# Reading a nanobody interface, one mutation at a time

The target is a CHAD domain-containing protein from Pseudomonadaceae: MTLKPDADPLYLAARQRVRLALLPVVSGSPLDADTIHQLRVCCKRLRALLQLYRPYTGHQRLRQLDQQIRLIAKSLAGRRDLHVQQQLISQLARDLERPLSPALNSQLLQSSGNHSLVAADNERIIAAFAAILSDWPHCDSGRRDAWAAGLARTRKRARSLARRACNSDQDALFHRCRKWTKYYLYQLEQLHDSRLPASSEMQTLARLGEQLGQLQDLCNLEAQLQTLAPDQESEALAERLEKRKGHCKRRIIRLFIKVYGRRHLDV

The starting binder is a nanobody (VHH) of 116 residues: EVQLVESGGGLVQAGGSLRLSCAASGSISNVVVMGWYRQAPGKQRVVVASILKTGAAFYSNSVKGRFTISRDNAKNTVYLQMNSLKPEDTAVYYCWLWDLDDGEYWGQGTQVTVSS

Folding the sequences together gives this model.
Amino acid sequence: MTLKPDADPLYLAARQRVRLALLPVVSGSPLDADTIHQLRVCCKRLRALLQLYRPYTGHQRLRQLDQQIRLIAKSLAGRRDLHVQQQLISQLARDLERPLSPALNSQLLQSSGNHSLVAADNERIIAAFAAILSDWPHCDSGRRDAWAAGLARTRKRARSLARRACNSDQDALFHRCRKWTKYYLYQLEQLHDSRLPASSEMQTLARLGEQLGQLQDLCNLEAQLQTLAPDQESEALAERLEKRKGHCKRRIIRLFIKVYGRRHLDV
Amino acid sequence: EVQLVESGGGLVQAGGSLRLSCAASGSISNVVVMGWYRQAPGKQRVVVASILKTGAAFYSNSVKGRFTISRDNAKNTVYLQMNSLKPEDTAVYYCWLWDLDDGEYWGQGTQVTVSS
Repeated sequence: MTLKPDADPLYLAARQRVRLALLPVVSGSPLDADTIHQLRVCCKRLRALLQLYRPYTGHQRLRQLDQQIRLIAKSLAGRRDLHVQQQLISQLARDLERPLSPALNSQLLQSSGNHSLVAADNERIIAAFAAILSDWPHCDSGRRDAWAAGLARTRKRARSLARRACNSDQDALFHRCRKWTKYYLYQLEQLHDSRLPASSEMQTLARLGEQLGQLQDLCNLEAQLQTLAPDQESEALAERLEKRKGHCKRRIIRLFIKVYGRRHLDV
Repeated sequence: EVQLVESGGGLVQAGGSLRLSCAASGSISNVVVMGWYRQAPGKQRVVVASILKTGAAFYSNSVKGRFTISRDNAKNTVYLQMNSLKPEDTAVYYCWLWDLDDGEYWGQGTQVTVSS
């Protein structure tokens, strides 16, 4: 036993998020799309909270716990959300001012769905989250302002990735930005007084996370198109995808500037 | 308010067996998981086995095939049958339970020592 875990506000937050996400799982409800989504959101928020411990807890312990959470999230990454993918494909068809042929539409959705990972079951999920909470790091109670160093570290890392993405235009850097932008936002939300409205920075980070997510979806669809035999239709779709990617990246760069300032981004 | 009392630890020679038990006392409403953790000297505490209300059991790789976890839901008691013990199993063994509403509870620990 260490110090009372009940006094650590981050542990209490982690416990509450796990409890809410597990309610339908413990009740025996089937793992439907909403339940899987909430479990995955819970994993992302837990990983964000762990980063706040980085200045105060051994790196190996945090890395091991982060890996455990990542494995839970991977076991939940079954079929791609076909509704989101279909919505994106439909939007691209409107851009081209005609519906996609049923054959192409089917090929894109089939390729996305055929990469399902191993399905988890309710009992394994419950045991895994219980283990995460039992291994959760401990920090002295009343050290709330000590997590400011963890928050600053996360902000600095997110800013550094944003700077690199602005100056190299590599898709991979934008994908890394999404992770650290969401971590920073989730940390701000956790430490924010819920009685106050979200700050301008939090609102901008939320829009930034949304745009980075859209960019990732476009890149995923582009990769799927590259696996298909080219024809006139798929090449038209690929060209439209590239235009949308460009527009999305320009919006992301403007939002980076709003959060971090031109000086820190070298733009 | 809630207390976990471990028993059954002790000194045993390699190849021997021990049976740990842990009874929960106090007001407990929604215990979903019970289990055993262990901590060897100078090492961090790690899971050994856990068991859900349904009876589904999970084991660390180092104890699979040698240890068996079971629970009595009516008595809020969890058991760990440890067979074919090795010196590497030497540790303080902690009873643990997780209540969905109240969070986790830990026992004070019981020493298991396996001599070579």

The site is mostly helical. It includes target residues Y11, R15, R19, L22 and V26, and a stretch from E123 to D135. The nanobody meets it with all three CDR loops and part of its framework.

All structures and binding effects here are computed, not measured. Numbering runs sequentially along each chain, without an antibody scheme. Mutations are always in the binder, and each design is compared with the baseline, the best design so far.

## 1. V33S

Q: What happens when V33 in CDR1 becomes serine?

A: Predicted affinity decreases sharply. Valine packs against target A130, whereas the serine design has no reliable pose. A small polar group is probably a poor partner for alanine's methyl.

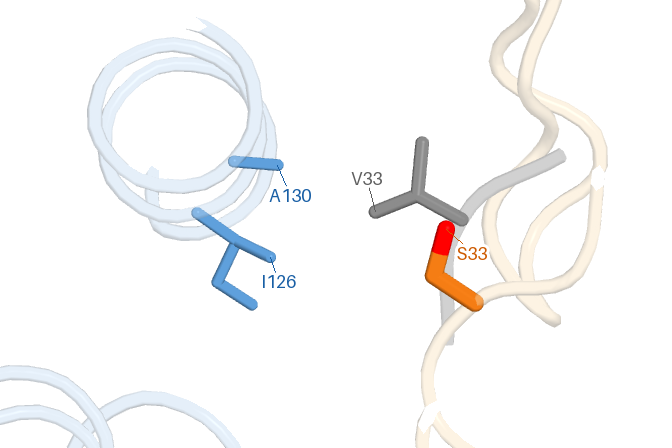
V33S beside target I126 and A130, with the old side chain gray, the new one orange and target residues blue. The close-ups each come from a single predicted structure, whose polar contacts are dashed; only those that persist from model to model count as bonds in the text.

## 2. F58Y

Q: How does adding a hydroxyl to F58 in CDR2 affect the design?

A: It is expected to be a much weaker binder. Phenylalanine lies against target E123, R124 and A127; with tyrosine, the complex cannot be placed confidently. The hydroxyl may not fit, despite the charged neighbors.

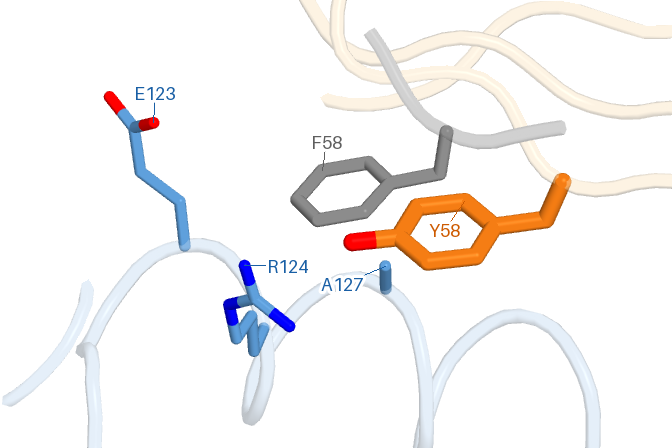
F58Y with target E123, R124 and A127.

## 3. W98M

Q: Can methionine stand in for W98 in CDR3?

A: Predicted affinity decreases greatly. Tryptophan covers a hydrophobic patch formed by target V18, L22, A130 and L133, and methionine yields no dependable pose. Though also nonpolar, it is probably too slender to fill the space.

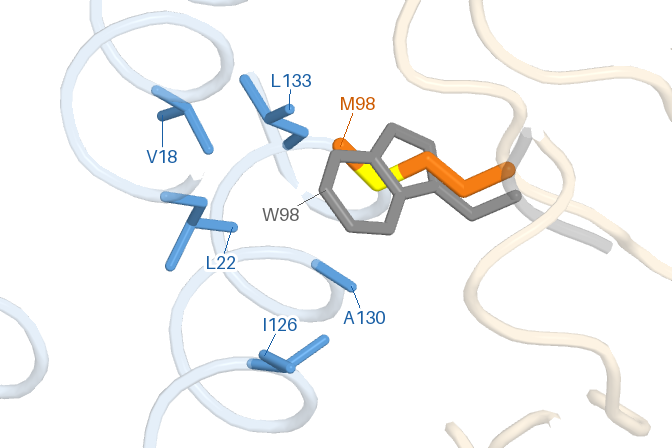
W98M among target V18, L22, I126, A130 and L133.

## 4. E104D

Q: What comes of shortening E104 in CDR3 to aspartate?

A: Predicted affinity increases. Glutamate hydrogen-bonds to target Y11, while aspartate only grazes target P5, Y11 and S134. Losing a bond does not explain the gain, though a shorter acid may be easier to accommodate. E104D joins the baseline.

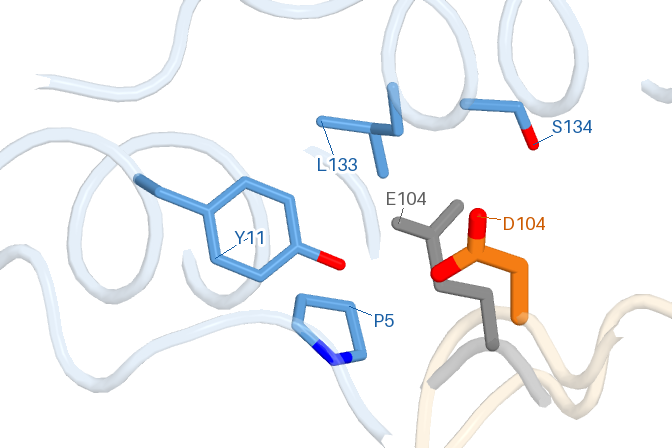
E104D near target P5, Y11, L133 and S134.

## 5. F58N

Q: How does a small polar amide fare in place of F58?

A: A far weaker binder is expected. Asparagine merely brushes target E123, R124 and A127, where the ring packs. Binder D104 gains a hydrogen bond to target S134, but this apparently cannot offset the lost surface.

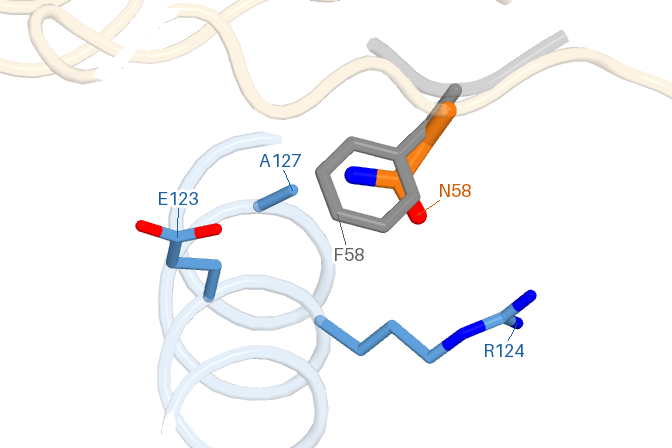
F58N facing target E123, R124 and A127.

## 6. F58W

Q: What about the larger ring system of tryptophan at position 58?

A: Predicted affinity decreases steeply. The packing on target E123, R124 and A127 gives way to no lasting contact, and binder T54 loses its hydrogen bond to target E123. Alongside tyrosine and asparagine, this suggests a space closely matched to phenylalanine.

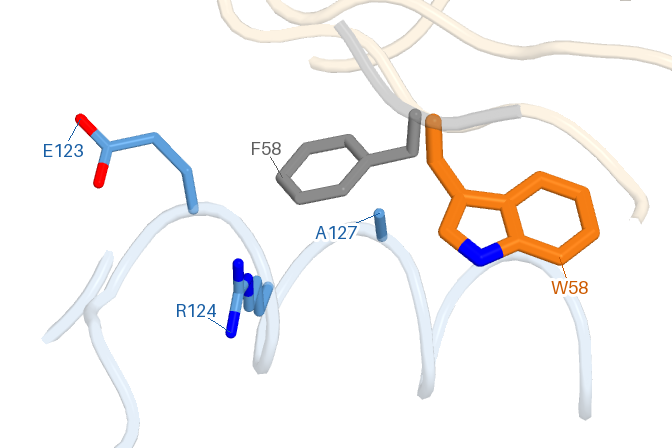
F58W alongside target E123, R124 and A127.

## 7. D104Y

Q: What follows when D104 becomes tyrosine?

A: The design is expected to be a much weaker binder. Aspartate lightly touches target P5, Y11 and S134; tyrosine leaves the pose uncertain. The ranking of aspartate, then glutamate, then tyrosine is consistent with limited room.

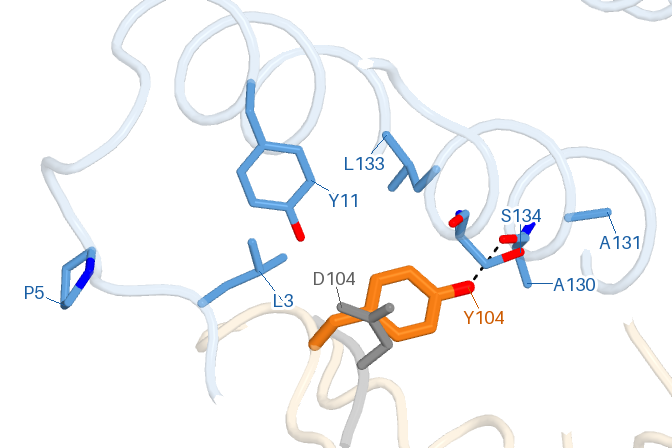
D104Y with surrounding target residues, including P5, Y11, L133 and S134.

## 8. L52N

Q: Does swapping L52 in CDR2 for similarly sized asparagine matter?

A: Yes, predicted affinity decreases by a wide margin. Leucine rests on target E123 and I126, and the asparagine design finds no convincing pose. An amide likely makes a poor replacement against isoleucine's hydrocarbon surface.

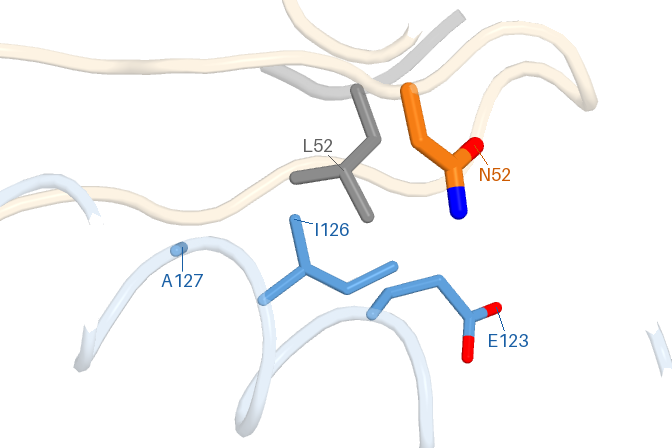
L52N beside target E123, I126 and A127.

## 9. T54I

Q: What does isoleucine do in place of T54 in CDR2?

A: It makes for a far weaker predicted binder. Threonine hydrogen-bonds to target E123, while isoleucine only packs against it. Both the missing hydroxyl and the extra bulk could contribute.

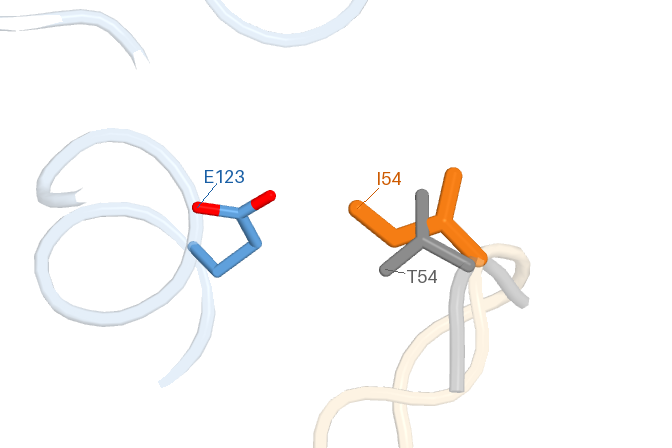
T54I next to target E123.

## 10. W98M

Q: How does W98M fare now that the baseline carries E104D?

A: Predicted affinity again decreases greatly. Here tryptophan contacts target L22, A130 and L133, and methionine once more gives no trustworthy pose. The preference for the broad ring seems to hold with either acid at position 104.

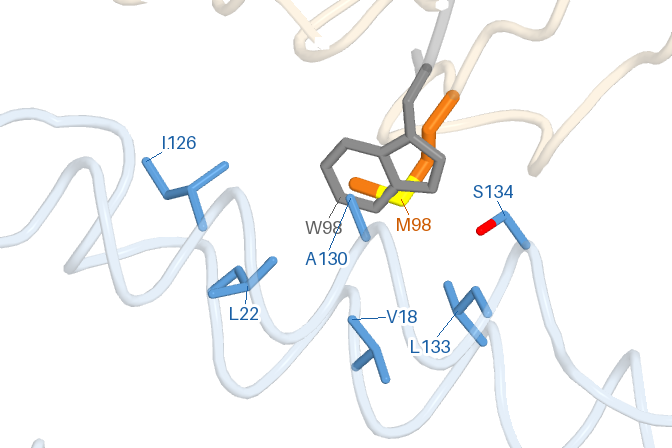
W98M with nearby target residues, including L22, A130 and L133.

## 11. N30G

Q: What happens when N30 in CDR1 becomes glycine?

A: The design is expected to be a stronger binder. Neither residue keeps a contact with the target, but the interface shifts. Binder Y37 now hydrogen-bonds to and packs on target D135, and binder T54 packs on target E123, while binder W98 loses target L22. Glycine's backbone freedom may let the nanobody settle differently. N30G is carried forward with E104D.

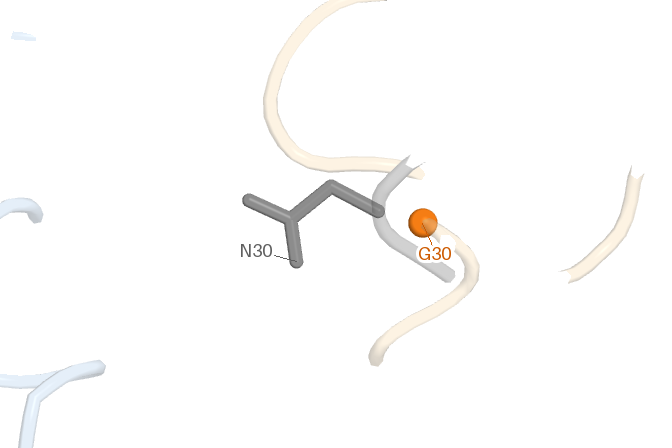
N30G, with no target residue close enough to be drawn.

## 12. W98F

Q: Can a smaller aromatic residue, phenylalanine, replace W98?

A: Predicted affinity decreases sharply. Phenylalanine still meets target A130 and L133, but binder Y37 stops packing on target D135, and binder W96 on target A131. Tryptophan's full size may help position these other residues.

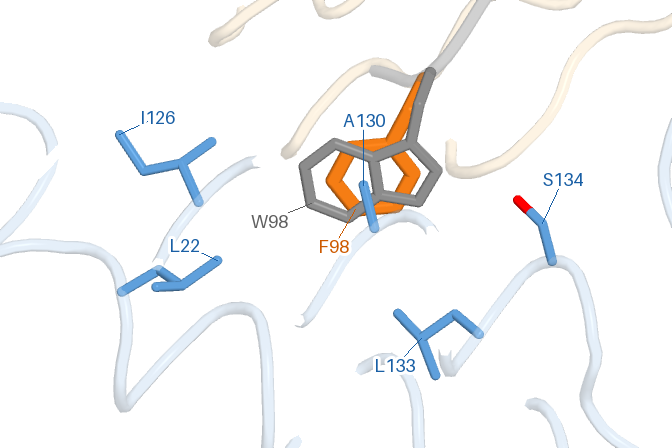
W98F among target L22, I126, A130, L133 and S134.

## 13. D102Y

Q: What is the effect of turning D102 in CDR3 into tyrosine?

A: Predicted affinity is essentially unchanged. Both residues hydrogen-bond to target R15 through the backbone, which probably explains the tolerance. Binder W98 picks up target V18 and L22 without a net benefit, and the baseline keeps D102.

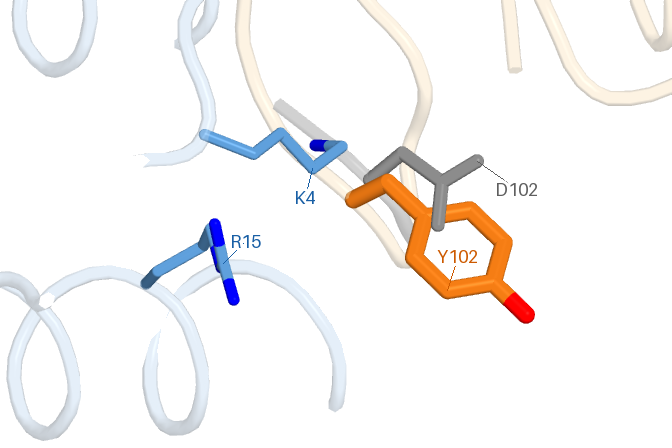
D102Y near target K4 and R15.

## 14. T54H

Q: How does histidine, a larger polar residue, fare at position 54?

A: A much weaker binder is expected. Like threonine, histidine hydrogen-bonds to and packs on target E123, yet binder Y37 loses its packing on target D135. The local contacts do not explain the drop. Since isoleucine also fares badly, compact size may matter as well as hydrogen bonding.

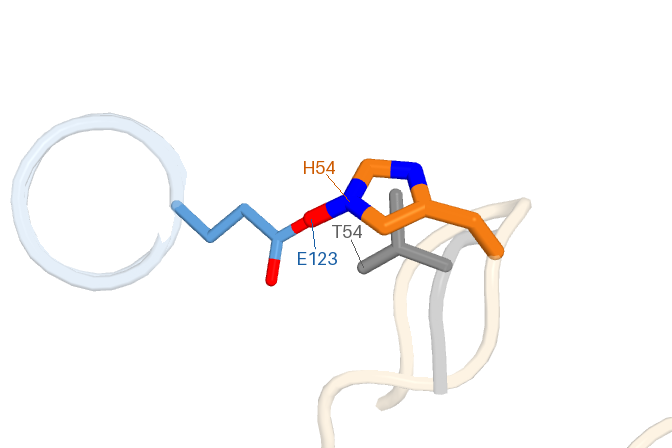
T54H beside target E123.

## 15. D101H

Q: What happens when D101 in CDR3 becomes histidine?

A: Predicted affinity stays about the same. Aspartate's salt bridge with target R19 is replaced by histidine packing against that arginine. The new contact may compensate, or the charge pair may contribute little. The baseline keeps D101.

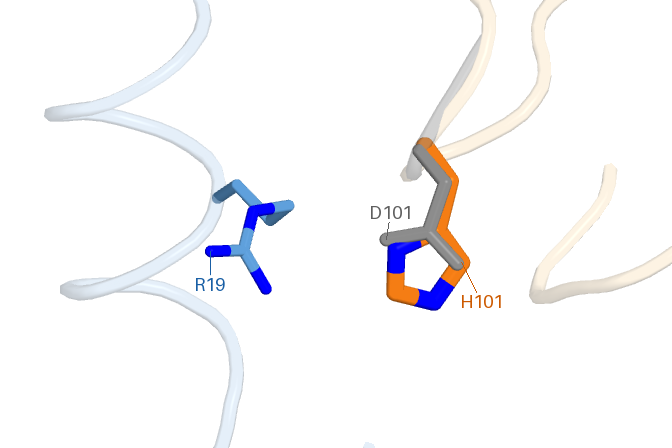
D101H next to target R19.

## 16. A56P

Q: How does proline affect the design in place of A56 in CDR2?

A: Predicted affinity decreases greatly. Both residues pack on target E123, but binder Y37, T54 and W96 lose their packing on target D135, E123 and A131, respectively. Binder W98 gains target V18 and L22. Proline's constrained backbone may reshape the loop and shift the whole nanobody.

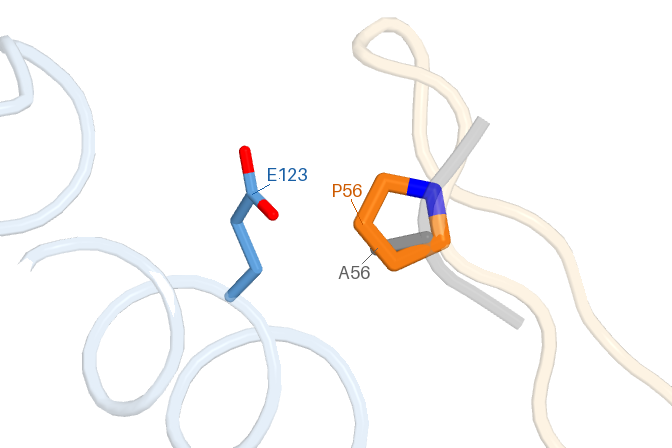
A56P beside target E123.

## 17. G103A

Q: What does adding a methyl group to G103 in CDR3 do?

A: The design is expected to be a far weaker binder. Glycine only skims target Y11 and R15, yet alanine leaves no credible pose. The loop may need a backbone shape that favors glycine, or there may be no room for a side chain.

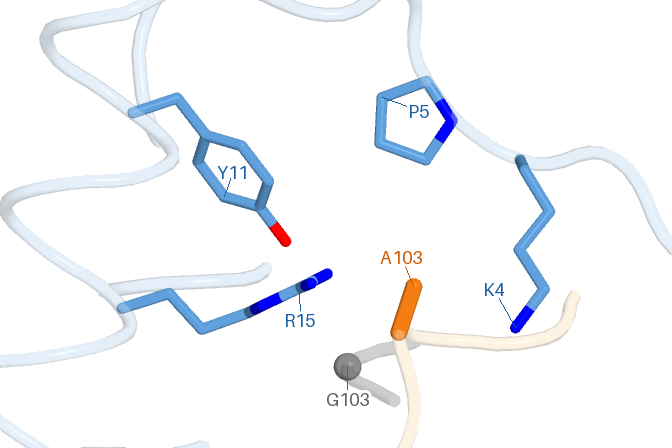
G103A laid onto the baseline's pose, with target K4, P5, Y11 and R15.

## The best design

The best design overall is N30G+E104D: EVQLVESGGGLVQAGGSLRLSCAASGSISGVVVMGWYRQAPGKQRVVVASILKTGAAFYSNSVKGRFTISRDNAKNTVYLQMNSLKPEDTAVYYCWLWDLDDGDYWGQGTQVTVSS

It is expected to be a much stronger binder than the starting nanobody, and its interface is modelled with confidence. In this complex, binder D104 packs on target S134, and binder Y105 hydrogen-bonds to and packs on target K4.

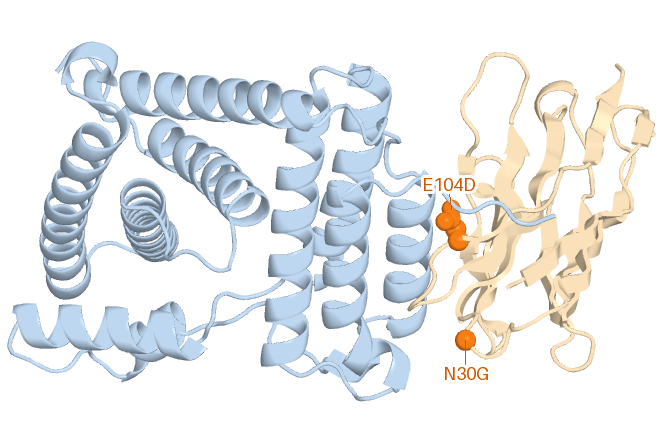
The whole final complex, with the target pale blue, the binder pale orange and the side chains that differ from the start as orange spheres.

## What this target wants from a binder

The predictions favor closely fitted nonpolar side chains along the target's E123 to L133 stretch: binder V33 on A130, L52 on I126, F58 across E123, R124 and A127, and W98 on A130 and L133. They disfavor the polar replacements tried at 33, 52 and 58, a larger ring at 58, and smaller residues at 98.

Beside target E123, they favor a compact hydrogen-bonding threonine at binder position 54 and alanine over proline at 56. Binder Y37, W96 and W106 also support the modelled interface around target A131, S134 and D135, although none is mutated here.

Small residues are preferred at binder positions 30, 103 and 104: glycine at the first two and aspartate at the last. Positions 101 and 102, facing target R19 and R15, appear more tolerant, accepting histidine and tyrosine respectively. Above all, the predictions favor preserving the fit of the whole interface, since a mutation can keep its own contacts and still disturb those of other residues.